The binder covers one face of a helix, plus some neighbouring loops, on a GrpB family protein from Bacteroidota. This surface mixes nonpolar side chains with glutamines and acidic residues.

Target sequence: MLIQPYKKSWKDDFTSISSILKEALVGFKISIEHIGSTSIPDLAAKPIIDIDIAYYLPDDFEKIKSGLEKIGYHHNGNQGIPDREVFKRNSTTNKYKVLDSISHHLYVCPAHSEELQKHILFRDHLLKNEAARIQYQIMKFEIAEEANQDRKKYAQLKEVKTRAFINTSIKNEK

Starting 80-residue minibinder: MDAMIRFFEALMRALRRRGNQALYDEAERIKRKYANGEGSLNLFRLVFETFQQHNPGMFDADPELLRAYNDAIDAVRRAQ

Here is the predicted structure of the unmutated complex.
Amino acid sequence: MLIQPYKKSWKDDFTSISSILKEALVGFKISIEHIGSTSIPDLAAKPIIDIDIAYYLPDDFEKIKSGLEKIGYHHNGNQGIPDREVFKRNSTTNKYKVLDSISHHLYVCPAHSEELQKHILFRDHLLKNEAARIQYQIMKFEIAEEANQDRKKYAQLKEVKTRAFINTSIKNEK
Amino acid sequence: MDAMIRFFEALMRALRRRGNQALYDEAERIKRKYANGEGSLNLFRLVFETFQQHNPGMFDADPELLRAYNDAIDAVRRAQ
Repeated sequence: MLIQPYKKSWKDDFTSISSILKEALVGFKISIEHIGSTSIPDLAAKPIIDIDIAYYLPDDFEKIKSGLEKIGYHHNGNQGIPDREVFKRNSTTNKYKVLDSISHHLYVCPAHSEELQKHILFRDHLLKNEAARIQYQIMKFEIAEEANQDRKKYAQLKEVKTRAFINTSIKNEK
Repeated sequence: MDAMIRFFEALMRALRRRGNQALYDEAERIKRKYANGEGSLNLFRLVFETFQQHNPGMFDADPELLRAYNDAIDAVRRAQ
């Protein structure tokens, strides 16, 4: 099944990755955020750690990019979402077993990014609201069943079917 | 089918006793899905596990609710 029960190890996985990122980017003003469903205790999710790096000085992006490239990421562009740059693992160099063994998505955003704010506000809403956690989990199970557990169809359906729920959740966090 | 609907009715009673209108409304939405023949056994188990996990002690404190769940699972197994 695409959606798995929550695992306590997901917090440890984020911490392990975050520690390496912090060391590689020492000296830059950044925040590293655990976002998405794996950041919310007792919420079933795809077992992929979603991570946003926020930077505060506009000129720091190219230095952060270089720092990430030195530890085996490559820059994959914004993939059509403004102010959200995607970084992916290179399969060829491997000093960092943790980064290659833990499935994760890495994004780099300016600190004022609307996309970053949405991720944080939605996470915070789900952390505070039991009813919202239950609703979102059931919604994801329904979507996964409708998609017949196909990863691409699930992603397409989720984008459409969760939009209103997410937007309402974010409004309630203000 | 009837056993699943009785489960959601018992769940709704338990949620009303706890004053949780938002989850009551969600349970009612899901009940309608099953009344219309649109739910599956797999989804039913996932829904039960979701409510149980996020409401620790509610099922242990409510024998009617736990019996309704077990009756629903047994009824589906017999129909297979």

All structures and binding changes here are computed rather than measured, reflecting how a structure prediction model judges each candidate's interface. Swaps are made in the binder, always on the current lead, meaning the best design so far.

## Positions 22 and 55

What follows from p.Ala22Glu and p.Asn55Leu, where the old residues only graze target Ala131 and target Glu130 and Ile134, respectively?

The pair is predicted to be advantageous and becomes the current lead. Binder Glu22 rests against target Ala131, and binder Leu55 against target Ile134. Closer packing probably helps, though neither swap can be credited alone.

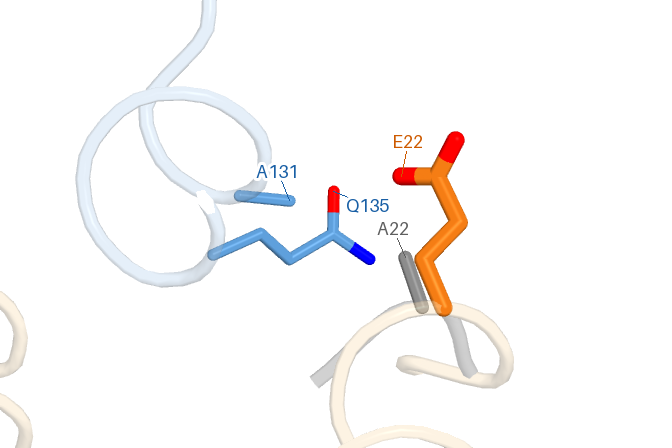
The p.Ala22Glu swap near target Ala131 and Gln135, with the old side chain gray, the new one orange and target residues blue. Throughout, dashed lines are the polar contacts of just the one model drawn; some don't hold up in repeat predictions, and the text doesn't count them.

## Position 20

Binder Asn20 sits in a loop with no lasting target contact, so what does p.Asn20Lys do?

It brings a predicted gain and is carried forward. The lysine forms a salt bridge with target Glu130, suggesting that its length and positive charge suit this acidic edge.

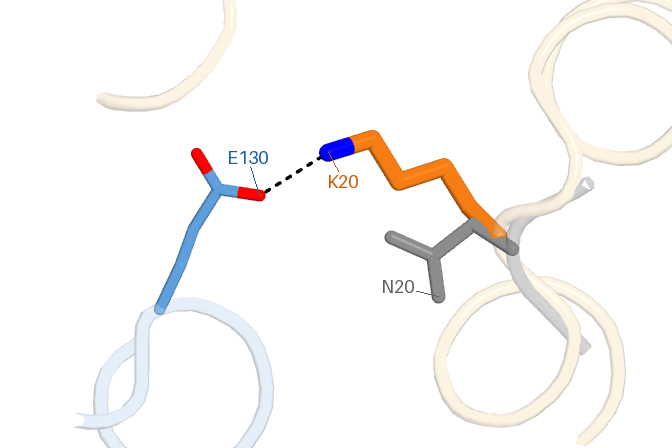
The p.Asn20Lys swap beside target Glu130.

## Positions 40 and 43

Binder Ser40 hydrogen-bonds to target Glu145, while binder Leu43 lies against target Phe141 and Glu142. How do p.Ser40Tyr and p.Leu43Phe fare?

This candidate is far less likely to bind, by the model. It cannot be placed reliably, so crowding by the two rings is only a possibility.

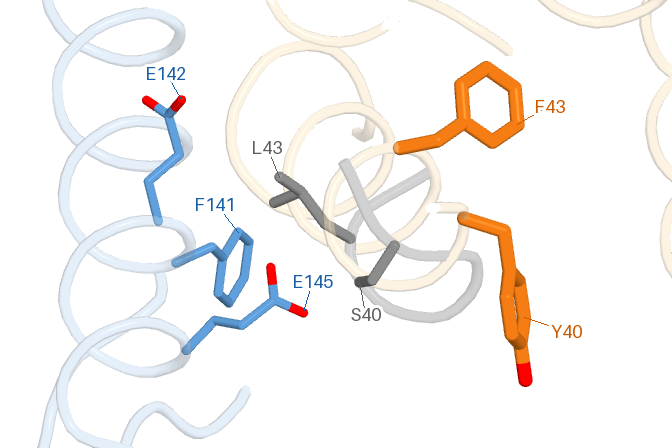
Swaps p.Ser40Tyr and p.Leu43Phe, overlaid on the earlier pose, near target Phe141, Glu142 and Glu145.

## Positions 51 and 54

Binder Phe51 covers target Ile134 and Ile138; binder His54 touches target Ile134 and Asp42, hydrogen-bonding to the latter's backbone. What about p.Phe51Val with p.His54Phe?

The predicted loss is large. Valine makes no stable contact, and the new phenylalanine meets target Asp42, Arg133 and Ile134 without the hydrogen bond. Either deficit could matter.

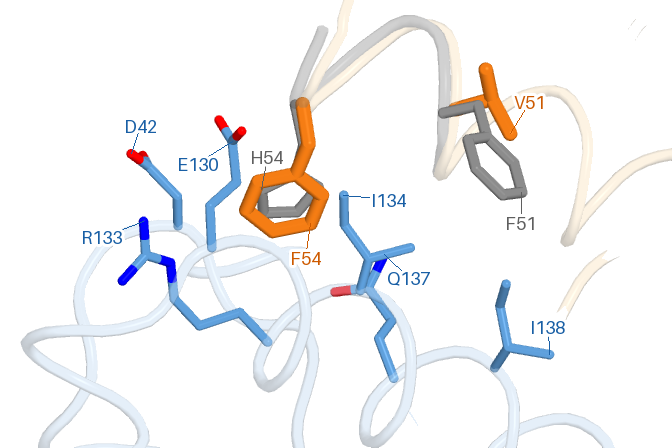
Swaps p.Phe51Val and p.His54Phe near target Asp42, Arg133, Ile134 and Ile138.

## Position 29

How does p.Arg29Tyr fare on the binder's second helix, where the arginine forms a salt bridge with target Glu142?

It is expected to hurt. Tyrosine only brushes that glutamate, and losing the charge pair is the likely cost.

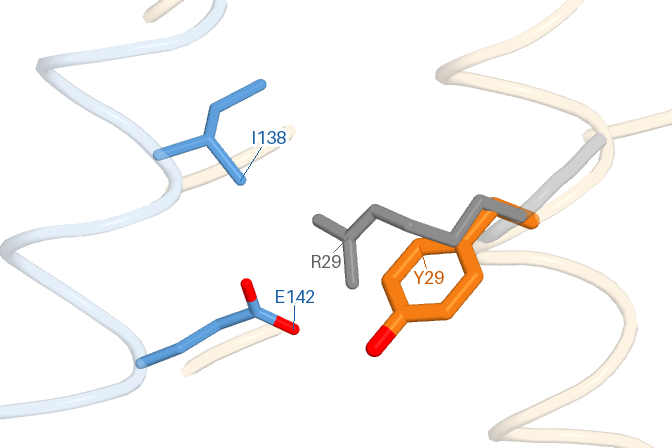
The p.Arg29Tyr swap near target Ile138 and Glu142.

## Positions 47 and 50

Binder Val47 and Thr50 both contact target Ile138; the threonine also touches target Ile134 and hydrogen-bonds to Gln137. What comes of p.Val47Arg with p.Thr50Ser?

Together they are predicted to be severely damaging, and no dependable pose emerges. A long, charged arginine may fit this nonpolar patch poorly, while serine lacks threonine's methyl group.

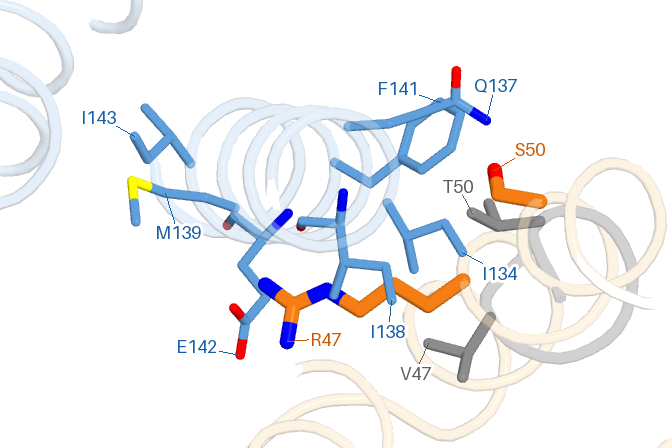
Swaps p.Val47Arg and p.Thr50Ser, overlaid on the earlier pose, near target Ile134, Gln137 and Ile138.

## Positions 26 and 40

Binder Glu26 leans on target Gln135 near the like-charged Glu142, and binder Ser40 hydrogen-bonds to target Glu145. What do p.Glu26Asp and p.Ser40His do?

They give a predicted loss. The shorter aspartate scarcely reaches the target, and histidine touches target Glu145 and Glu146 without the hydrogen bond. Binder Ile30 also leaves target Ile138, and new contacts elsewhere apparently fail to compensate.

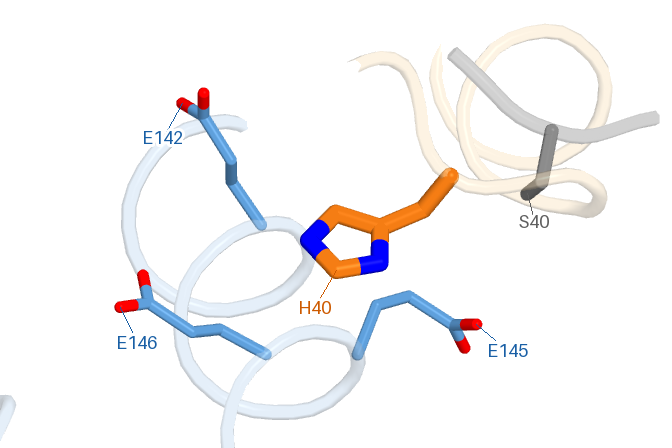
The p.Ser40His swap near target Glu145 and Glu146.

## Position 22

With binder Glu22 resting on target Ala131, what is the effect of p.Glu22Asp?

It is predicted to be tolerated, with little change, and the current lead stays. Aspartate only skims target Ala131 and Gln135, suggesting that the glutamate's packing matters little.

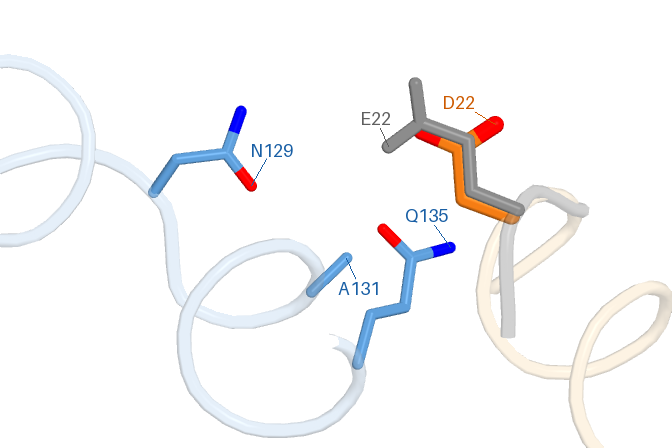
The p.Glu22Asp swap near target Ala131 and Gln135.

## Positions 53 and 54

Binder Gln53 and His54 both hydrogen-bond to the backbone of target Asp42, and the histidine also touches target Ile134. How does p.Gln53Asp with p.His54Tyr compare?

The candidate is about as likely to bind, by the model, and is not kept. Tyrosine retains the hydrogen bond and adds packing against target Glu130 and Arg133. The new aspartate loses contact, however, and binder Lys20 loses its salt bridge, so the effects may cancel.

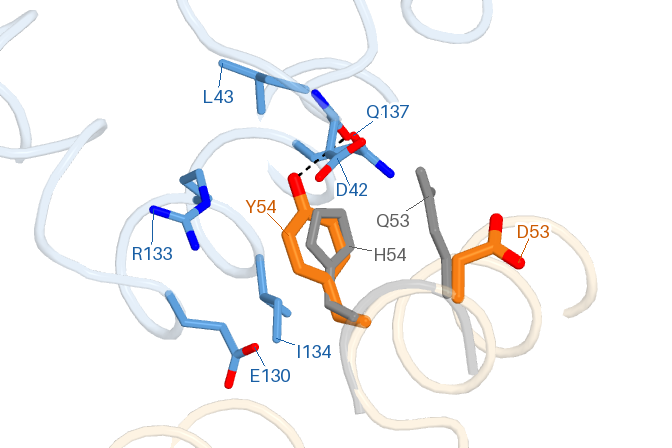
Swaps p.Gln53Asp and p.His54Tyr near target Asp42, Glu130, Arg133 and Ile134.

## Positions 23 and 26

Binder Leu23 sits against target Ala131 and Ile134, and binder Glu26 against target Gln135. What happens with p.Leu23Phe and p.Glu26Trp?

They are expected to hurt badly. Both rings touch the target, but tryptophan meets target Ile138 while binder Ile30 loses it, and binder Lys33 loses its salt bridge to target Glu142. The added bulk may unseat the second helix.

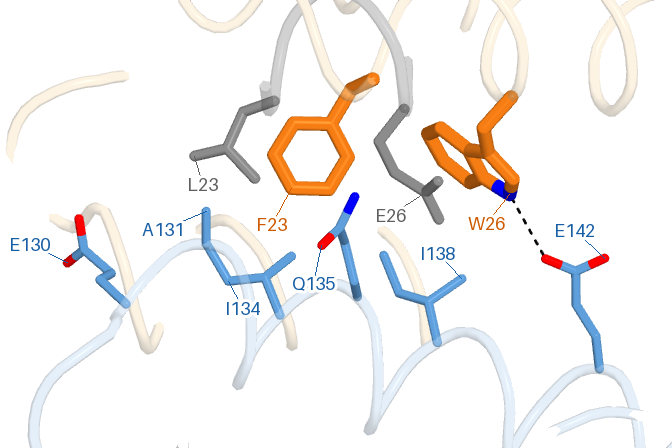
Swaps p.Leu23Phe and p.Glu26Trp near target Ala131, Ile134, Gln135 and Ile138.

## Position 43

What does p.Leu43Tyr do on the binder's third helix, where the leucine meets target Phe141 and Glu142?

A large predicted loss results. Tyrosine hydrogen-bonds to target Glu142 but no longer touches Phe141, suggesting that the polar bond is a poor replacement for leucine's nonpolar fit.

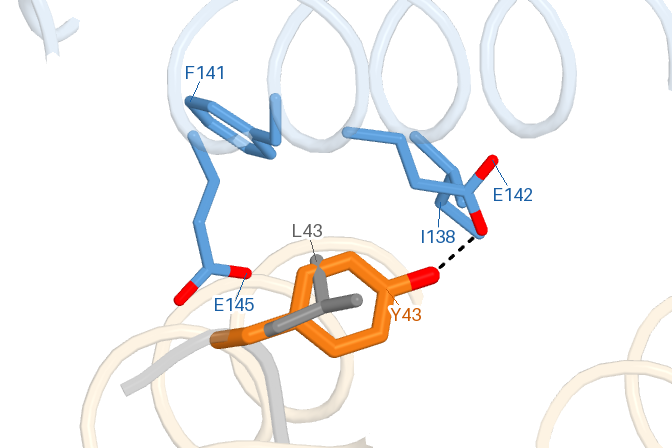
The p.Leu43Tyr swap near target Phe141 and Glu142.

## Positions 43 and 54

Binder Leu43 contacts target Phe141 and Glu142, and binder His54 contacts target Asp42 and Ile134. How do the smaller side chains of p.Leu43Ala and p.His54Asn fare?

By the model, binding becomes much less likely. Alanine touches only target Glu145, and asparagine only target Ile134. Lost packing and the missing backbone hydrogen bond may both contribute.

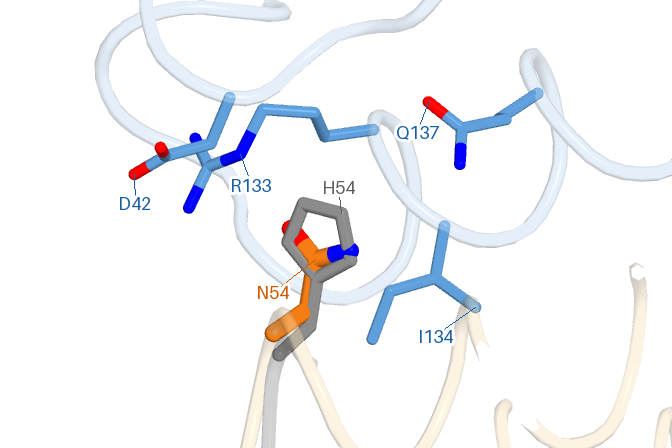
The p.His54Asn swap near target Asp42 and Ile134.

## Positions 22 and 46

Binder Glu22 touches target Ala131, and binder Leu46 touches target Phe141. What follows from p.Glu22Pro with p.Leu46Glu?

The pair is predicted to be highly damaging. The binder adopts a different pose, with proline on target Phe141 and the new glutamate on target Ala131. Proline may disturb its helix, and a charge may suit the leucine's site poorly.

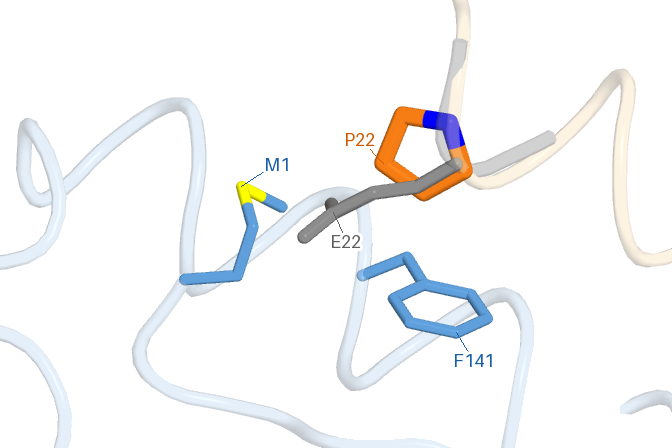
The p.Glu22Pro swap, with the old binder overlaid on the new pose, near target Met1 and Phe141.

## Tryptophan at 54

What does p.His54Trp do, given that the histidine touches target Ile134 and hydrogen-bonds to the backbone of target Asp42?

It is expected to help and joins the current lead. Tryptophan spreads across target Asp42, Leu43, Arg133, Ile134 and Gln137, while binder Gln53 gains a hydrogen bond to target Gln137. These additions seem to outweigh the histidine's lost bond.

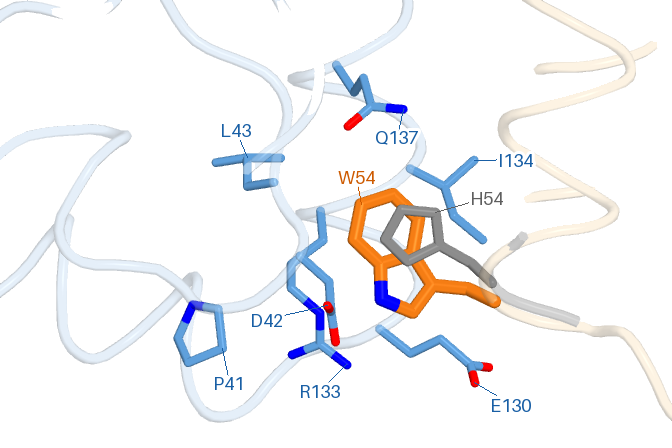
The p.His54Trp swap among target Asp42, Leu43, Arg133, Ile134 and Gln137.

## Position 50

Binder Thr50 nestles against target Ile134 and Ile138 and hydrogen-bonds to Gln137. How does p.Thr50Asn compare?

It is predicted to be damaging. Asparagine hydrogen-bonds to target Gln137 and the Ile134 backbone and touches Phe141, but gives up packing against both isoleucines. Threonine's partly nonpolar shape probably matters more than extra hydrogen bonds.

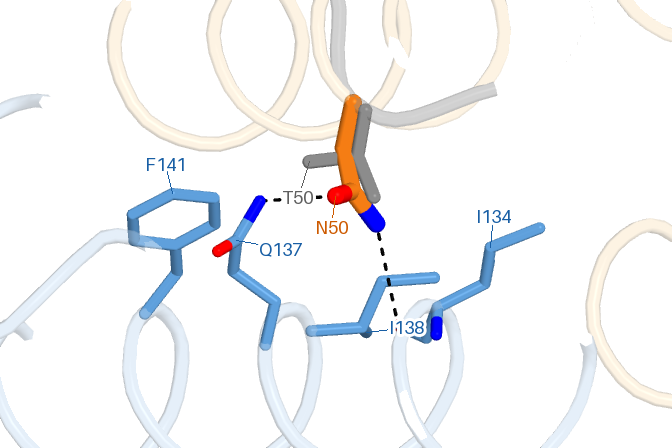
The p.Thr50Asn swap near target Ile134, Gln137, Ile138 and Phe141.

## Alanine at 29

What happens when p.Arg29Ala replaces the arginine paired with target Glu142?

The model finds this candidate less likely to bind. Alanine makes no lasting contact and, as with tyrosine, the missing salt bridge is the probable cause.

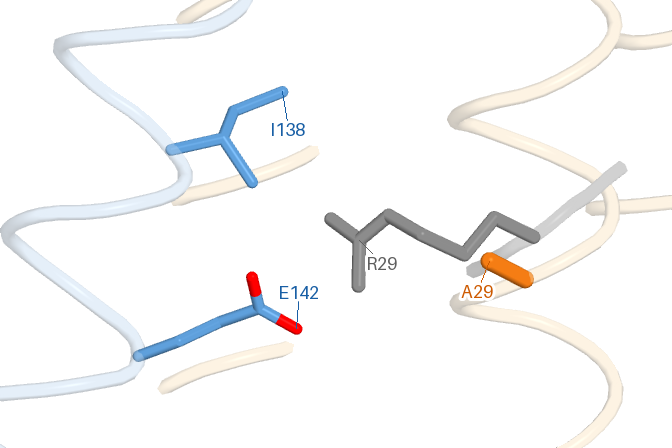
The p.Arg29Ala swap near target Ile138 and Glu142.

## Arginine at 54

Binder Trp54 spans target Asp42, Leu43, Arg133, Ile134 and Gln137. What comes of p.Trp54Arg?

The result is a predicted loss. Arginine hydrogen-bonds to the backbone of target Asp42 and pairs with target Glu130, but binder Lys20 loses that same partner. Repulsion from target Arg133, and binder Gln53's lost bond to target Gln137, may tip the balance.

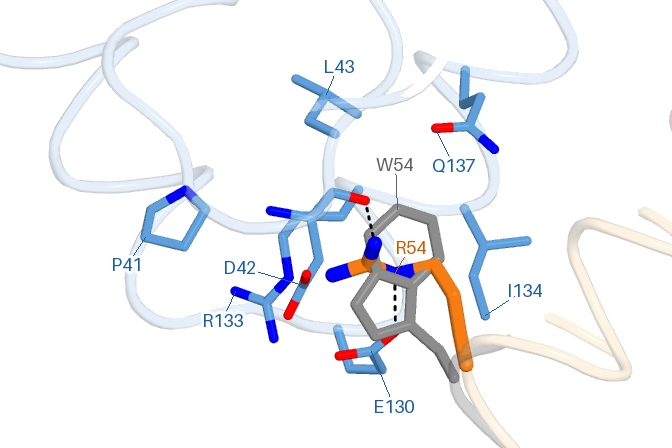
The p.Trp54Arg swap near target Asp42, Glu130 and Arg133.

## What the predictions favor

The best candidate carries p.Asn20Lys, p.Ala22Glu, p.His54Trp and p.Asn55Leu, and by the model it is far more likely to bind than the start.

Final sequence: MDAMIRFFEALMRALRRRGKQELYDEAERIKRKYANGEGSLNLFRLVFETFQQWLPGMFDADPELLRAYNDAIDAVRRAQ

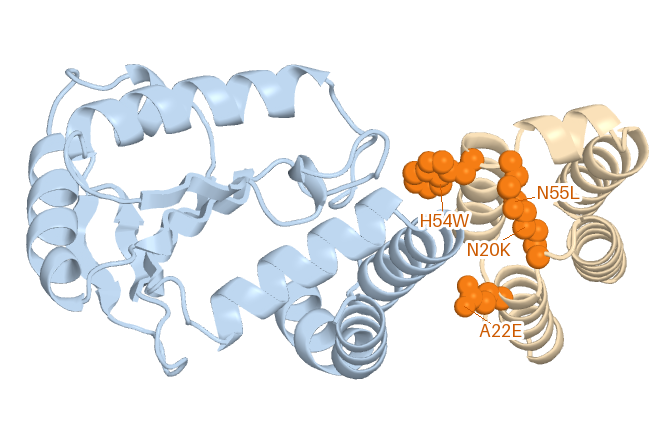
The final complex, with the target pale blue, the binder pale orange and side chains that differ from the start as orange spheres.

The predictions favor a closely fitted nonpolar core: binder Leu23, Ile30, Val47, Phe51 and Leu55 over target Ile134 and Ile138, and binder Leu43 and Leu46 against target Phe141. Threonine suits binder position 50, where it both packs and hydrogen-bonds. Position 54 does best with a broad tryptophan ring reaching from the target's helix to its adjoining loop.

Around that core, they favor positive charges facing glutamates, with binder Lys20 at target Glu130 and binder Arg29 and Lys33 at target Glu142. Binder position 22 accepts either acidic residue. They disfavor removing the position 29 salt bridge or trading core packing for hydrogen bonds. Adding charge to the core, shrinking its side chains or crowding the second helix with rings also looks unfavorable, though that evidence comes only from paired swaps.